Designing a Minibinder for a Strand Edge and Its Neighboring Helix

The edge of a beta sheet offers backbone hydrogen bonds to a partner, while a helix beside it offers side chains, some oily and some charged. A binder at such a site must satisfy both kinds of chemistry in one orientation. Here the target is a methyltransferase domain-containing protein from a Saprospiraceae bacterium, and the binder is an 86-residue minibinder. Every structure and outcome below is predicted by computer, and none comes from a binding experiment.

Target sequence: MIGSKVTWWDRLLSHFKEVHLTTVEGSPNPTLQVSLVQNRFQLSTENAIYSFDDLYLNFGLAFKQLKLPPNDSKFLLLGLGLGSVPFILEREHDAHYHTTAVEVDEAVIMLAARFTFPRLTQRIEVIHADAEIFVKTNEGQYDLIVVDLFLDDIVPPYFETQVGMLRLKKLLSSEGLLLINRLYRNGSDKKRTTAFYENIFCKVFSNARFLDVGGNWILVAGNGVSDSVLR

Starting binder: MEIKKLRIVFGLELSRDDEGRPLYTLIVDLYDEETGELLVRIRFSSNDPEEARRLFRSLRKHLGFKDEDIEPRIDFDEDLRRIFGV

Predicted complex (target, then binder):
């Protein structure tokens, strides 16, 4: 049986300090830690927070500004993390999709299965695979694509290319919505993200927009995206 | 807030990829123990049988299932059972 051994005392204490739960070695990720903070499961490396339940505000804030697809839509999630994106969609938006999540690190998949999947009701298919390989070989059509791909703070290069963006465009259904998480914390992040947005993303998607969610941009585009999709 | 108890079912499939190479797919199904509904299906695929064996052992260790908790899938080959020690 899968589940976390989190006591009531752990939950109470988590409002005062970070309560460590487990450490595992990732591949390709470095050491991964799961902690309880403010009664939420947080996945982190030494230098980054990868997931934090409903406090994963990058997508929490983005979804509030968007008209999301109806329930039973097809959803492709590139980068599972601890499963915060499906968690937010279900908990805050009552969104239940036919979800395919692609994650390269089996340690991340196992942590999500231990700490997040027992708290979900939506159906999820998880594919252990490299996201570049998956999108190059996948023939599906998706109503929602979320790209949340980082190794440490580096975006895999394929997903910063015109070829990569054209491939994602081909995977979108006629009314499909694409969201891409980008760092926007410091001068280097801002320069890289702005360059990608202006020189590649906008060239592939004529209806490209971005949402500033504080420290990140969520790039928004897709087939049929219009002002009526953005709130 | 509701934490579900999940029942784990493990399966193993042999297929071929687009290039005709053997493809070993480990399937982990997580069922809601109360309702019997399938909630999560996890797929791990490899062309390398030693990598597939490593993944199986890792999944077994981290998800905590025993040999008697493993259910064969319809396509589960007897030789493949022997290869993975199932």
């Amino acid at each position: 049986m899968i589940g976390s051994k989190v006591t009531w005392w752990d939950r109470l204490l988590s409002h005062f300090k970070e309560v460590h739960l487990t450490t595992v070695e990732g591949s390709p990720n470095p050491t991964l830690q799961v902690s309880l903070v403010q009664n939420r499961f947080q996945l982190s490396t030494e230098n980054a927070i990868y997931s934090f339940d409903d406090l994963y505000l990058n997508f929490g804030l983005a979804f509030k500004q968007l008209k999301l697809p109806p329930n039973d839509s097809k959803f492709l999630l590139l980068g599972l993390g601890l499963g915060s994106v499906p968690f937010i969609l279900e908990r805050e938006h009552d969104a239940h999709y036919h979800t395919t999540a692609v994650e390269v690190d089996e340690a991340v998949i196992m942590l999500a299965a231990r700490f997040t999947f027992p708290r979900l009701t939506q159906r999820i298919e998880v594919i252990h695979a490299d996201a570049e390989i998956f999108v190059k070989t996948n023939e599906g059509q998706y109503d929602l694509i979320v790209v949340d791909l980082f190794l440490d703070d580096i975006v895999p290069p394929y997903f910063e290319t015109q070829v990569g963006m054209l491939r994602l465009k081909k995977l979108l259904s006629s009314e499909g919505l694409l969201l891409i998480n980008r760092l926007y914390r410091n001068g280097s992040d801002k320069k890289r993200t702005t360059a990608f947005y202006e020189n590649i993303f906008c060239k592939v998607f004529s209806n490209a927009r971005f949402l500033d969610v504080g420290g990140n941009w969520i790039l928004v585009a897709g087939n049929g995206v219009s002002d009526s999709v953005l709130r | 807030m509701e934490i579900k108890k999940l029942r784990i079912v493990f399966g193993l499939e042999l297929s071929r990829d687009d290039e005709g190479r053997p493809l070993y797919t480990l399937i982990v199904d997580l069922y809601d123990e109360e309702t019997g509904e399938l909630l999560v299906r996890i797929r791990f695929s490899s062309n390398d049988p030693e990598e597939a064996r490593r993944l199986f052992r890792s999944l077994r260790k981290h998800l905590g299932f025993k040999d008697e908790d493993i259910e064969p899938r319809i396509d589960f080959d007897e030789d493949l059972r022997r290869i993975f020690g199932v």

In the starting model, the binder's third strand pairs with the target backbone at Ile124, Val126 and His128, and its first helix lies against target Glu106 and Met110. All edits are in the binder. Each variant is compared with the parent sequence, the best design up to that point.

The first variant combines Lys5Arg, at a loop position with no stable target contact, and His62Gln, where the first helix meets target Met110. Predicted binding is essentially unchanged, and the edits are not kept. Arg5 reaches target Met1 and Gln62 stays against Met110, so that contact does not require a ring.

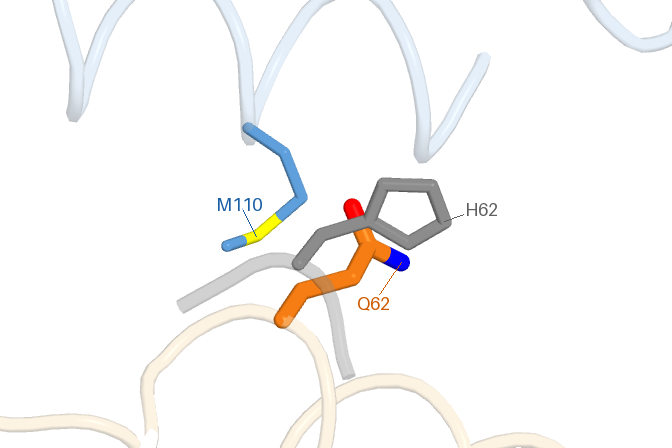
His62Gln beside target Met110, with the old side chain gray, the new one orange and the target blue. Throughout, dashed lines are the polar contacts of just the one model drawn; the text goes by what most predictions agree on, which may be fewer bonds.

The next variant replaces the same histidine through His62Glu and adds Ile83Tyr, off the interface in the second helix. It comes out level with the parent sequence in the prediction. Glu62 still rests on target Met110, probably through its methylene groups, and Tyr83 finds no lasting partner.

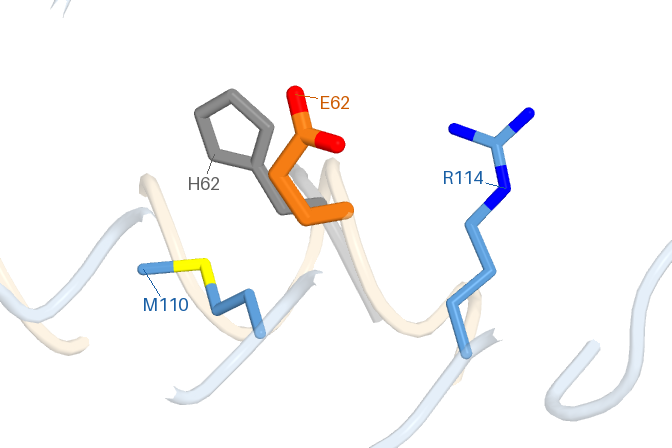
His62Glu with target Met110 and Arg114.

His62Glu is then paired with Glu71Thr, at a loop position that does not engage the target. Again no change in binding is expected. Thr71 stays out of contact and Glu62 only grazes target Met110, suggesting that close packing here matters little.

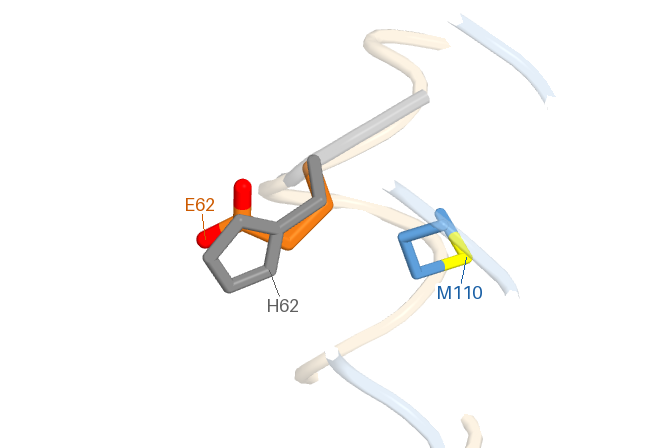
His62Glu with target Met110.

Another variant joins His62Glu to Lys4Arg. Lys4, in a loop, lies against target Thr121 and shares a backbone hydrogen bond with target Pro118. The prediction is about the same, so the parent sequence stands. Arg4 keeps both interactions, leans on Pro118 and bonds to the backbone of target Leu120, while Glu62 touches target Met110 and forms a salt bridge with target Arg114. Added polar contacts need not pay, since their groups must first give up water.

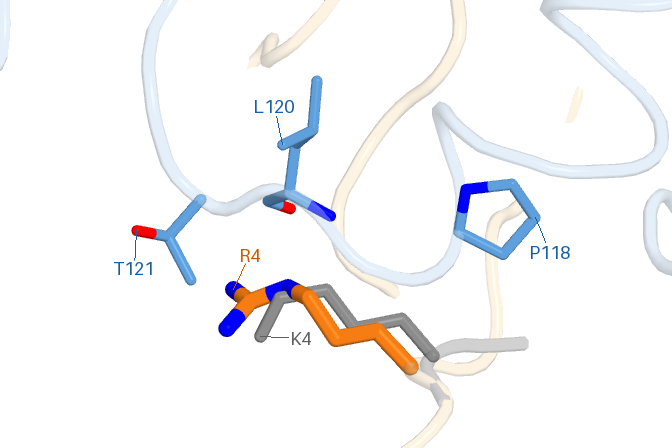
Lys4Arg with target Pro118, Leu120 and Thr121.

Ile42Val and Phe44Asn alter the pairing strand, where Ile42 touches target Ile109 and Val126, and Phe44 touches target Glu106, Ile109 and His128. The variant ties with the parent sequence in the prediction. Val42 keeps its partners, while Asn44 contacts only His128 and hydrogen bonds to it. The binder shifts, and its Ile8 leaves target Ile2. The new hydrogen bonds may offset the lost packing.

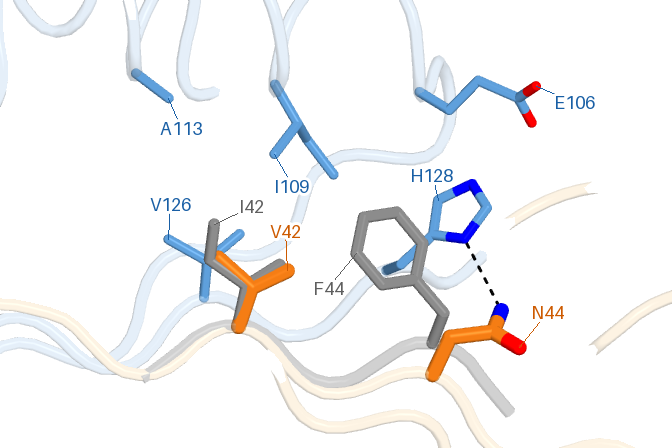
Phe44Asn and Ile42Val with target Glu106, Ile109, Ala113, Val126 and His128.

Arg43Asn comes with Leu55His. Arg43 bonds through its backbone to target Val126 and His128, lies on target Ile127 and forms a salt bridge with target Glu125; Leu55, in the first helix, rests against target Glu106. This variant is expected to be a much weaker binder. The model cannot place it reliably, so no new contacts can be read. Asparagine's low preference for strands and the polarity of histidine could each contribute.

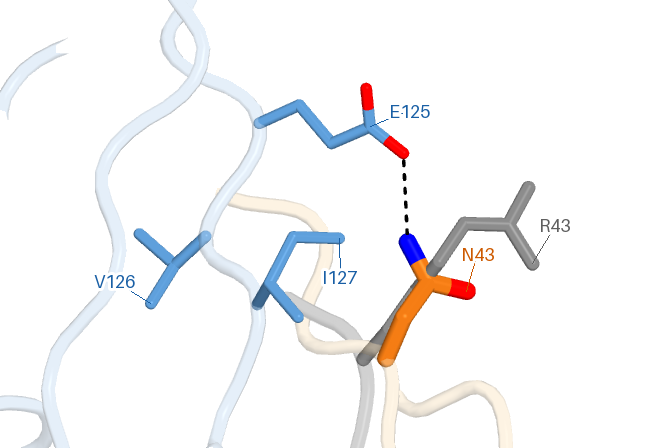
Arg43Asn with target Glu125, Val126 and Ile127.

Leu6Met changes a first-strand residue that touches target Pro118, and Arg41Gly changes one whose backbone pairs with target Ile124 and Val126. Together they are expected to hurt. Both positions keep their contacts, although binder Arg43 loses its salt bridge to target Glu125. Glycine may make the pairing strand too flexible, but its effect is not separated from that of methionine.

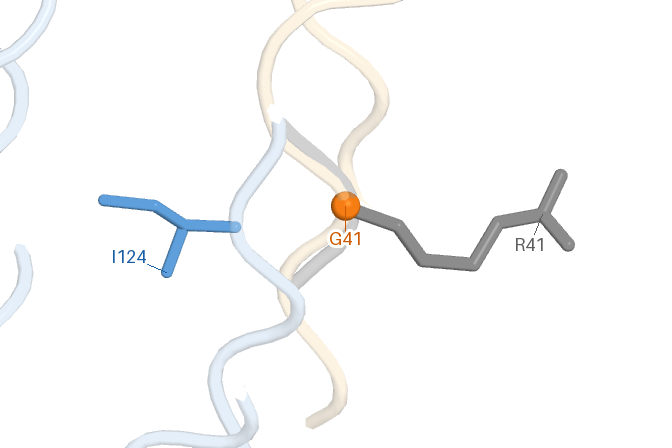
Arg41Gly with target Ile124.

Phe44Ile replaces the ring lying on target Glu106, Ile109 and His128, while Leu63Met replaces a first-helix residue that just brushes target Ile2 and Ala113. The result is a poorer predicted binder. Ile44 retains only His128, though Met63 reaches target Met110 and binder Leu6 gains target Ile2. One possible reading is that isoleucine surrenders the ring's packing without the hydrogen bonds that asparagine supplies.

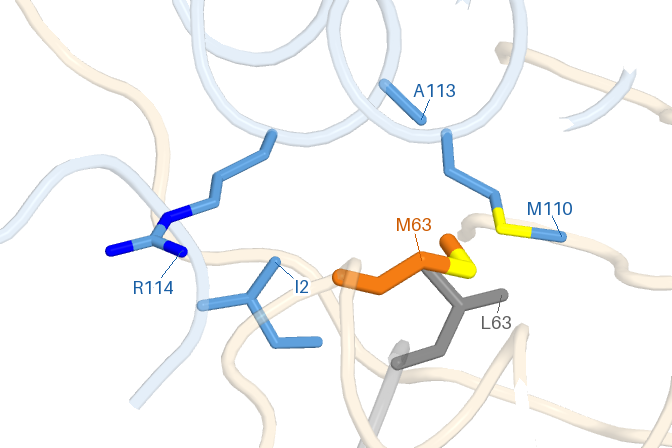
Leu63Met with target Ile2, Met110, Ala113 and Arg114.

Glu2Ile, at a loop position skimming target Pro118 and Arg119, accompanies Leu55Arg, at the leucine resting on target Glu106. The variant comes out far behind in the prediction. Ile2 of the binder remains marginal, and Arg55 forms a salt bridge with Glu106. Binder Arg43 gains packing on target Glu125, but binder Arg54 and Phe44 both lose Glu106. The new arginine appears to displace existing interactions.

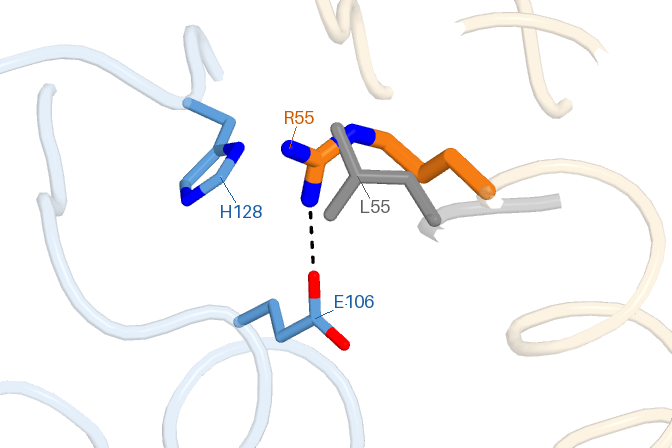
Leu55Arg with target Glu106 and His128.

Ile42Trp and His62Tyr place larger rings at the positions touching target Ile109 and Val126, and target Met110, respectively. They are expected to hurt greatly. Tyr62 stays on Met110, while Trp42 keeps Ile109 but trades Val126 for Met110. The binder moves, and its Phe44 loses target Glu106 and Ile109. Tryptophan is probably too bulky for a space that accepts isoleucine or valine.

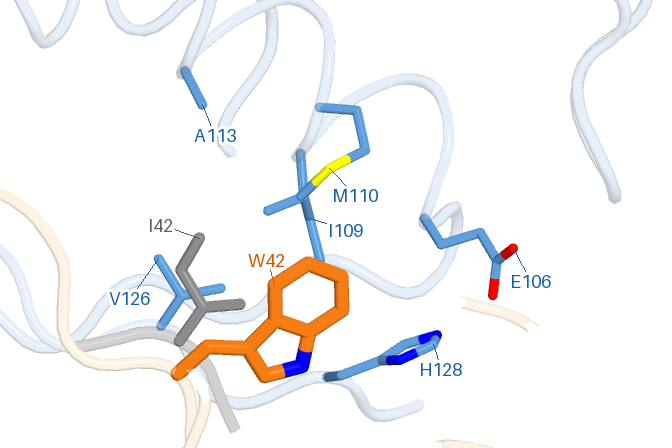
Ile42Trp with target Glu106, Ile109, Met110, Ala113, Val126 and His128.

Glu37Lys reverses a loop charge lightly touching target Arg123, and Phe44Tyr adds a hydroxyl to the ring on target Glu106, Ile109 and His128. This variant is expected to be a weaker binder. Lys37 only grazes target Thr121, and Tyr44 keeps just His128. The binder repositions, gaining contacts with target Phe115, Pro118 and Arg123 but losing the original interactions of its Lys4 and Ile8. Either the hydroxyl or a positive charge near Arg123 could drive the movement.

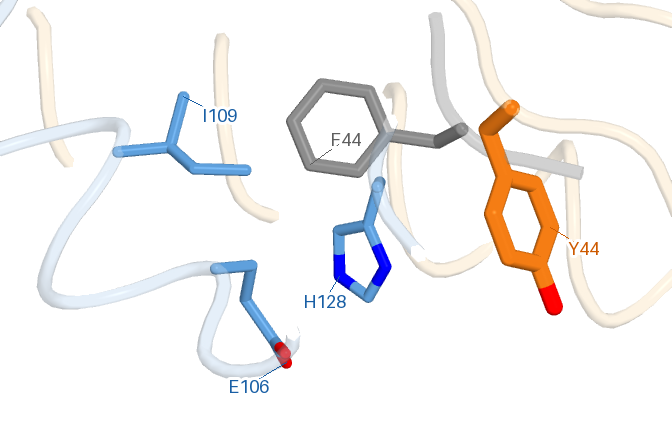
Phe44Tyr with target Glu106, Ile109 and His128.

Arg43Thr replaces the side chain that meets target Glu125 and Ile127, and His62Glu again replaces the histidine on target Met110. The variant comes out ahead in the prediction and becomes the parent sequence. Thr43 gives up both side-chain contacts but preserves the backbone bonds to target Val126 and His128, and Glu62 stays on Met110. The contacts alone do not explain the gain. Threonine, being beta-branched, may steady the pairing strand, an inference consistent with the earlier neutral His62Glu variants, although neither edit is tested alone.

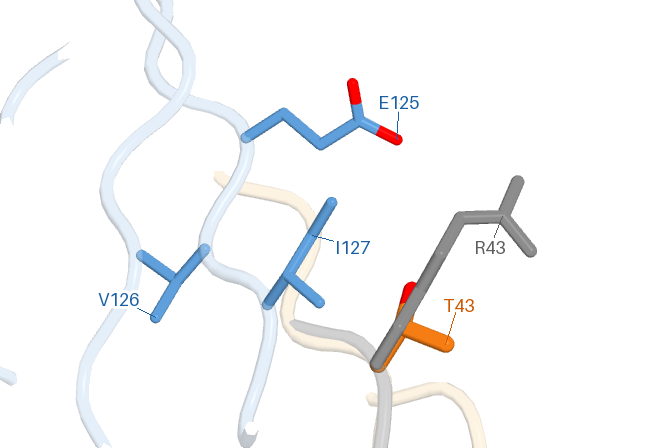
Arg43Thr with target Glu125, Val126 and Ile127.

On this background, Phe44Tyr is combined with Arg54Gln. Phe44 here touches target Ile109 and His128, and Arg54, in the first helix, forms a salt bridge with target Glu106. The variant is a far poorer predicted binder. Tyr44 contacts all three target residues, but Gln54 holds none. Losing the charge pair is a plausible cause, and the hydroxyl may add a cost of its own.

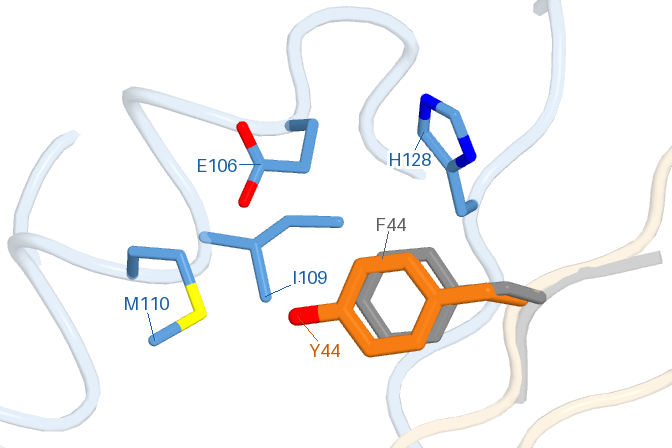
Phe44Tyr with target Glu106, Ile109, Met110 and His128.

Leu6Ser and Glu62Asp shorten the side chains resting on target Pro118 and Met110, respectively. The prediction puts this variant behind. Ser6 merely brushes target Ile2, Asp62 hardly reaches target Met1 and Met110, and the binder's own Met1 leaves target Arg91. Both replacements probably offer too little hydrocarbon to cover these nonpolar surfaces.

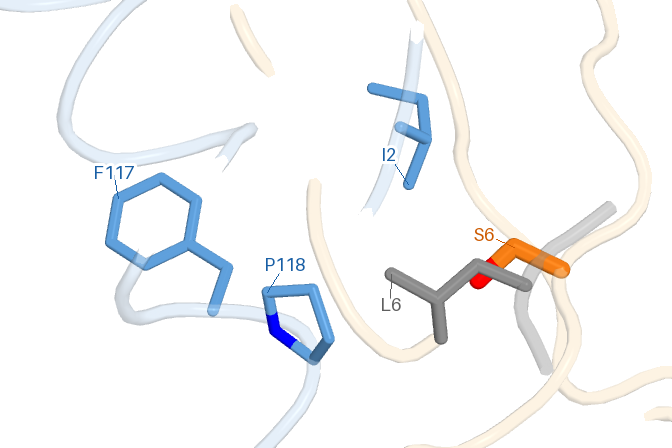
Leu6Ser with target Ile2, Phe117 and Pro118.

Leu55His and Ser58Asp both lie in the first helix, where Leu55 meets target Glu106 and Ser58 faintly touches target Met110. Much weaker binding is expected. His55 lies against Glu106 and hydrogen bonds to it, Asp58 contacts Met110, and binder Leu63 gains target Ala113. However, Asp58 also brings a negative charge close to Glu106. Repulsion may outweigh the gains, and every variant that replaces Leu55 fares badly, though always with a second edit.

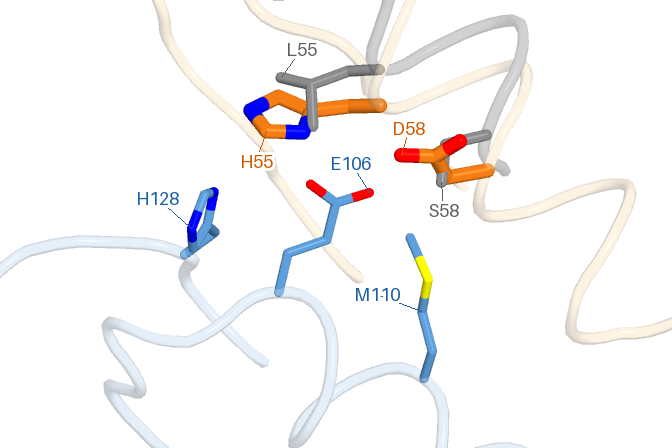
Leu55His and Ser58Asp with target Glu106, Met110 and His128.

Lys4Arg returns with Asp79Glu. Lys4 touches target Thr121 and bonds to the backbone of target Pro118, whereas Asp79, in the second helix, has no persistent target contact. The pair is expected to help, and both edits enter the parent sequence. Arg4 repeats the lysine's contacts, Glu79 stays off the interface, and binder Met1 leaves target Arg91. These contacts do not account for the improvement, and the earlier Lys4Arg variant is neutral, so neither edit can take the credit.

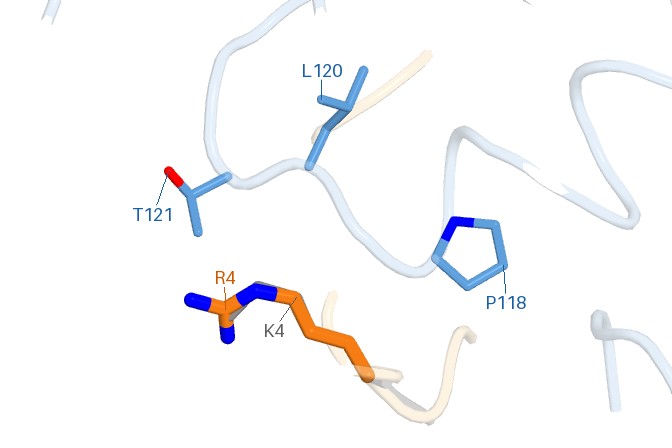
Lys4Arg with target Pro118, Leu120 and Thr121.

Leu30Phe enlarges a second-strand residue lying on target Ile2 and Phe117, while Leu59Ala trims a first-helix residue on target Met110. This variant comes out behind in the prediction. Phe30 keeps only Ile2, and Ala59 scarcely reaches Met110. Binder Phe44 picks up Met110, but binder Leu63 loses target Ile2. The two leucines seem to fit this nonpolar surface better than their replacements.

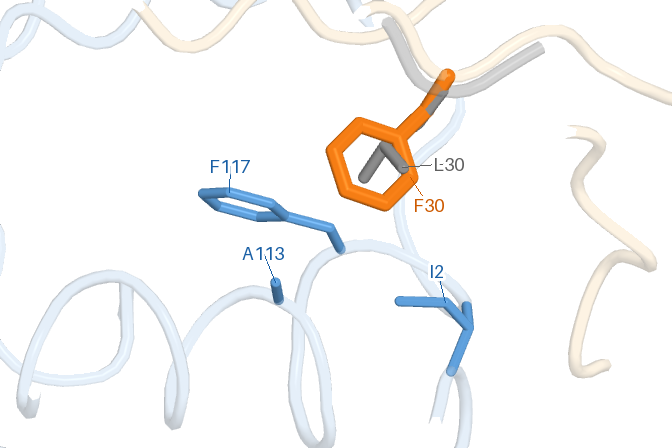
Leu30Phe with target Ile2, Ala113 and Phe117.

Leu30Phe is also paired with Gly64Asn, at a loop glycine that grazes target Met1. The combination is expected to hurt severely. Phe30 touches target Ile2 and Ala113 but again misses Phe117, Asn64 makes no stable contact, and binder Phe44 loses target Glu106. The ring may be the wrong shape for this spot, and the loop may also rely on glycine's flexibility.

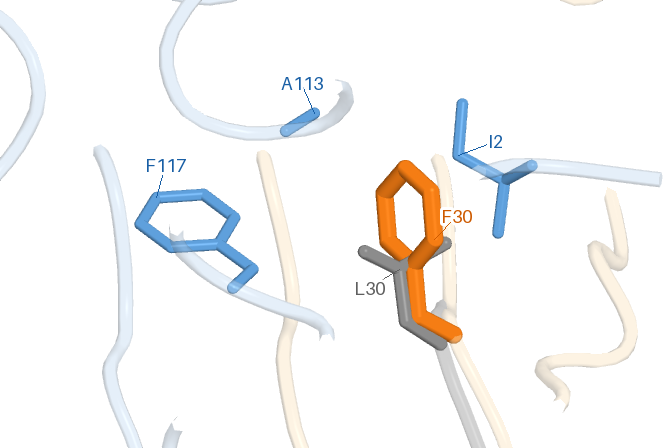
Leu30Phe beside target Ile2, Ala113 and Phe117.

The best design overall carries Lys4Arg, Arg43Thr, His62Glu and Asp79Glu. It is a better predicted binder than the starting design, and its interface is modelled with confidence.

Final binder: MEIRKLRIVFGLELSRDDEGRPLYTLIVDLYDEETGELLVRITFSSNDPEEARRLFRSLRKELGFKDEDIEPRIDFDEELRRIFGV

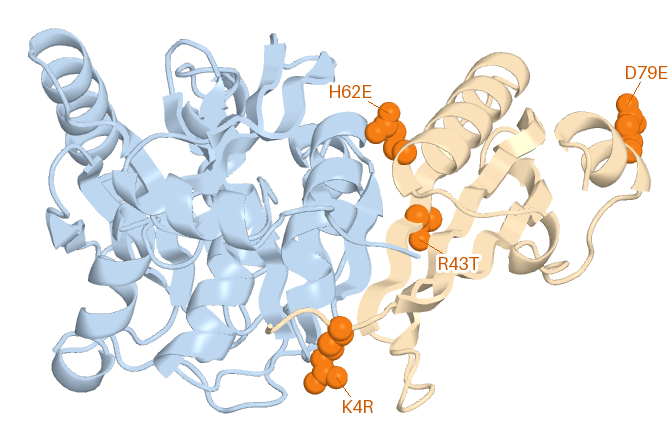
The whole final complex, with the target pale blue, the binder pale orange and the side chains that differ from the start as orange spheres.

The predictions favor a binder whose residues 39, 41 and 43 pair through the backbone with target Ile124, Val126 and His128. Threonine suits position 43, where a salt bridge to target Glu125 appears dispensable. Position 42 takes a compact branched side chain against target Ile109 and Val126. Position 44 favors phenylalanine, although asparagine is tolerated alongside Val42.

Around that strand, the favored design keeps leucines at 6, 30 and 59 over target Ile2, Phe117, Pro118 and Met110, and meets target Glu106 with Arg54 for charge and Leu55 for packing. At the margins, its Arg4 holds the loop side of the site at target Pro118 and Thr121, and position 62 accepts histidine, glutamine or glutamate, the last able to pair with target Arg114.

Because the edits come in pairs, the warnings are inferences. The predictions argue against glycine at binder position 41, tryptophan at 42, asparagine at 43, isoleucine or tyrosine at 44 and phenylalanine at 30. They also disfavor short side chains at 6, 59 and 62, replacing Arg54 or Leu55, and placing a negative charge beside target Glu106.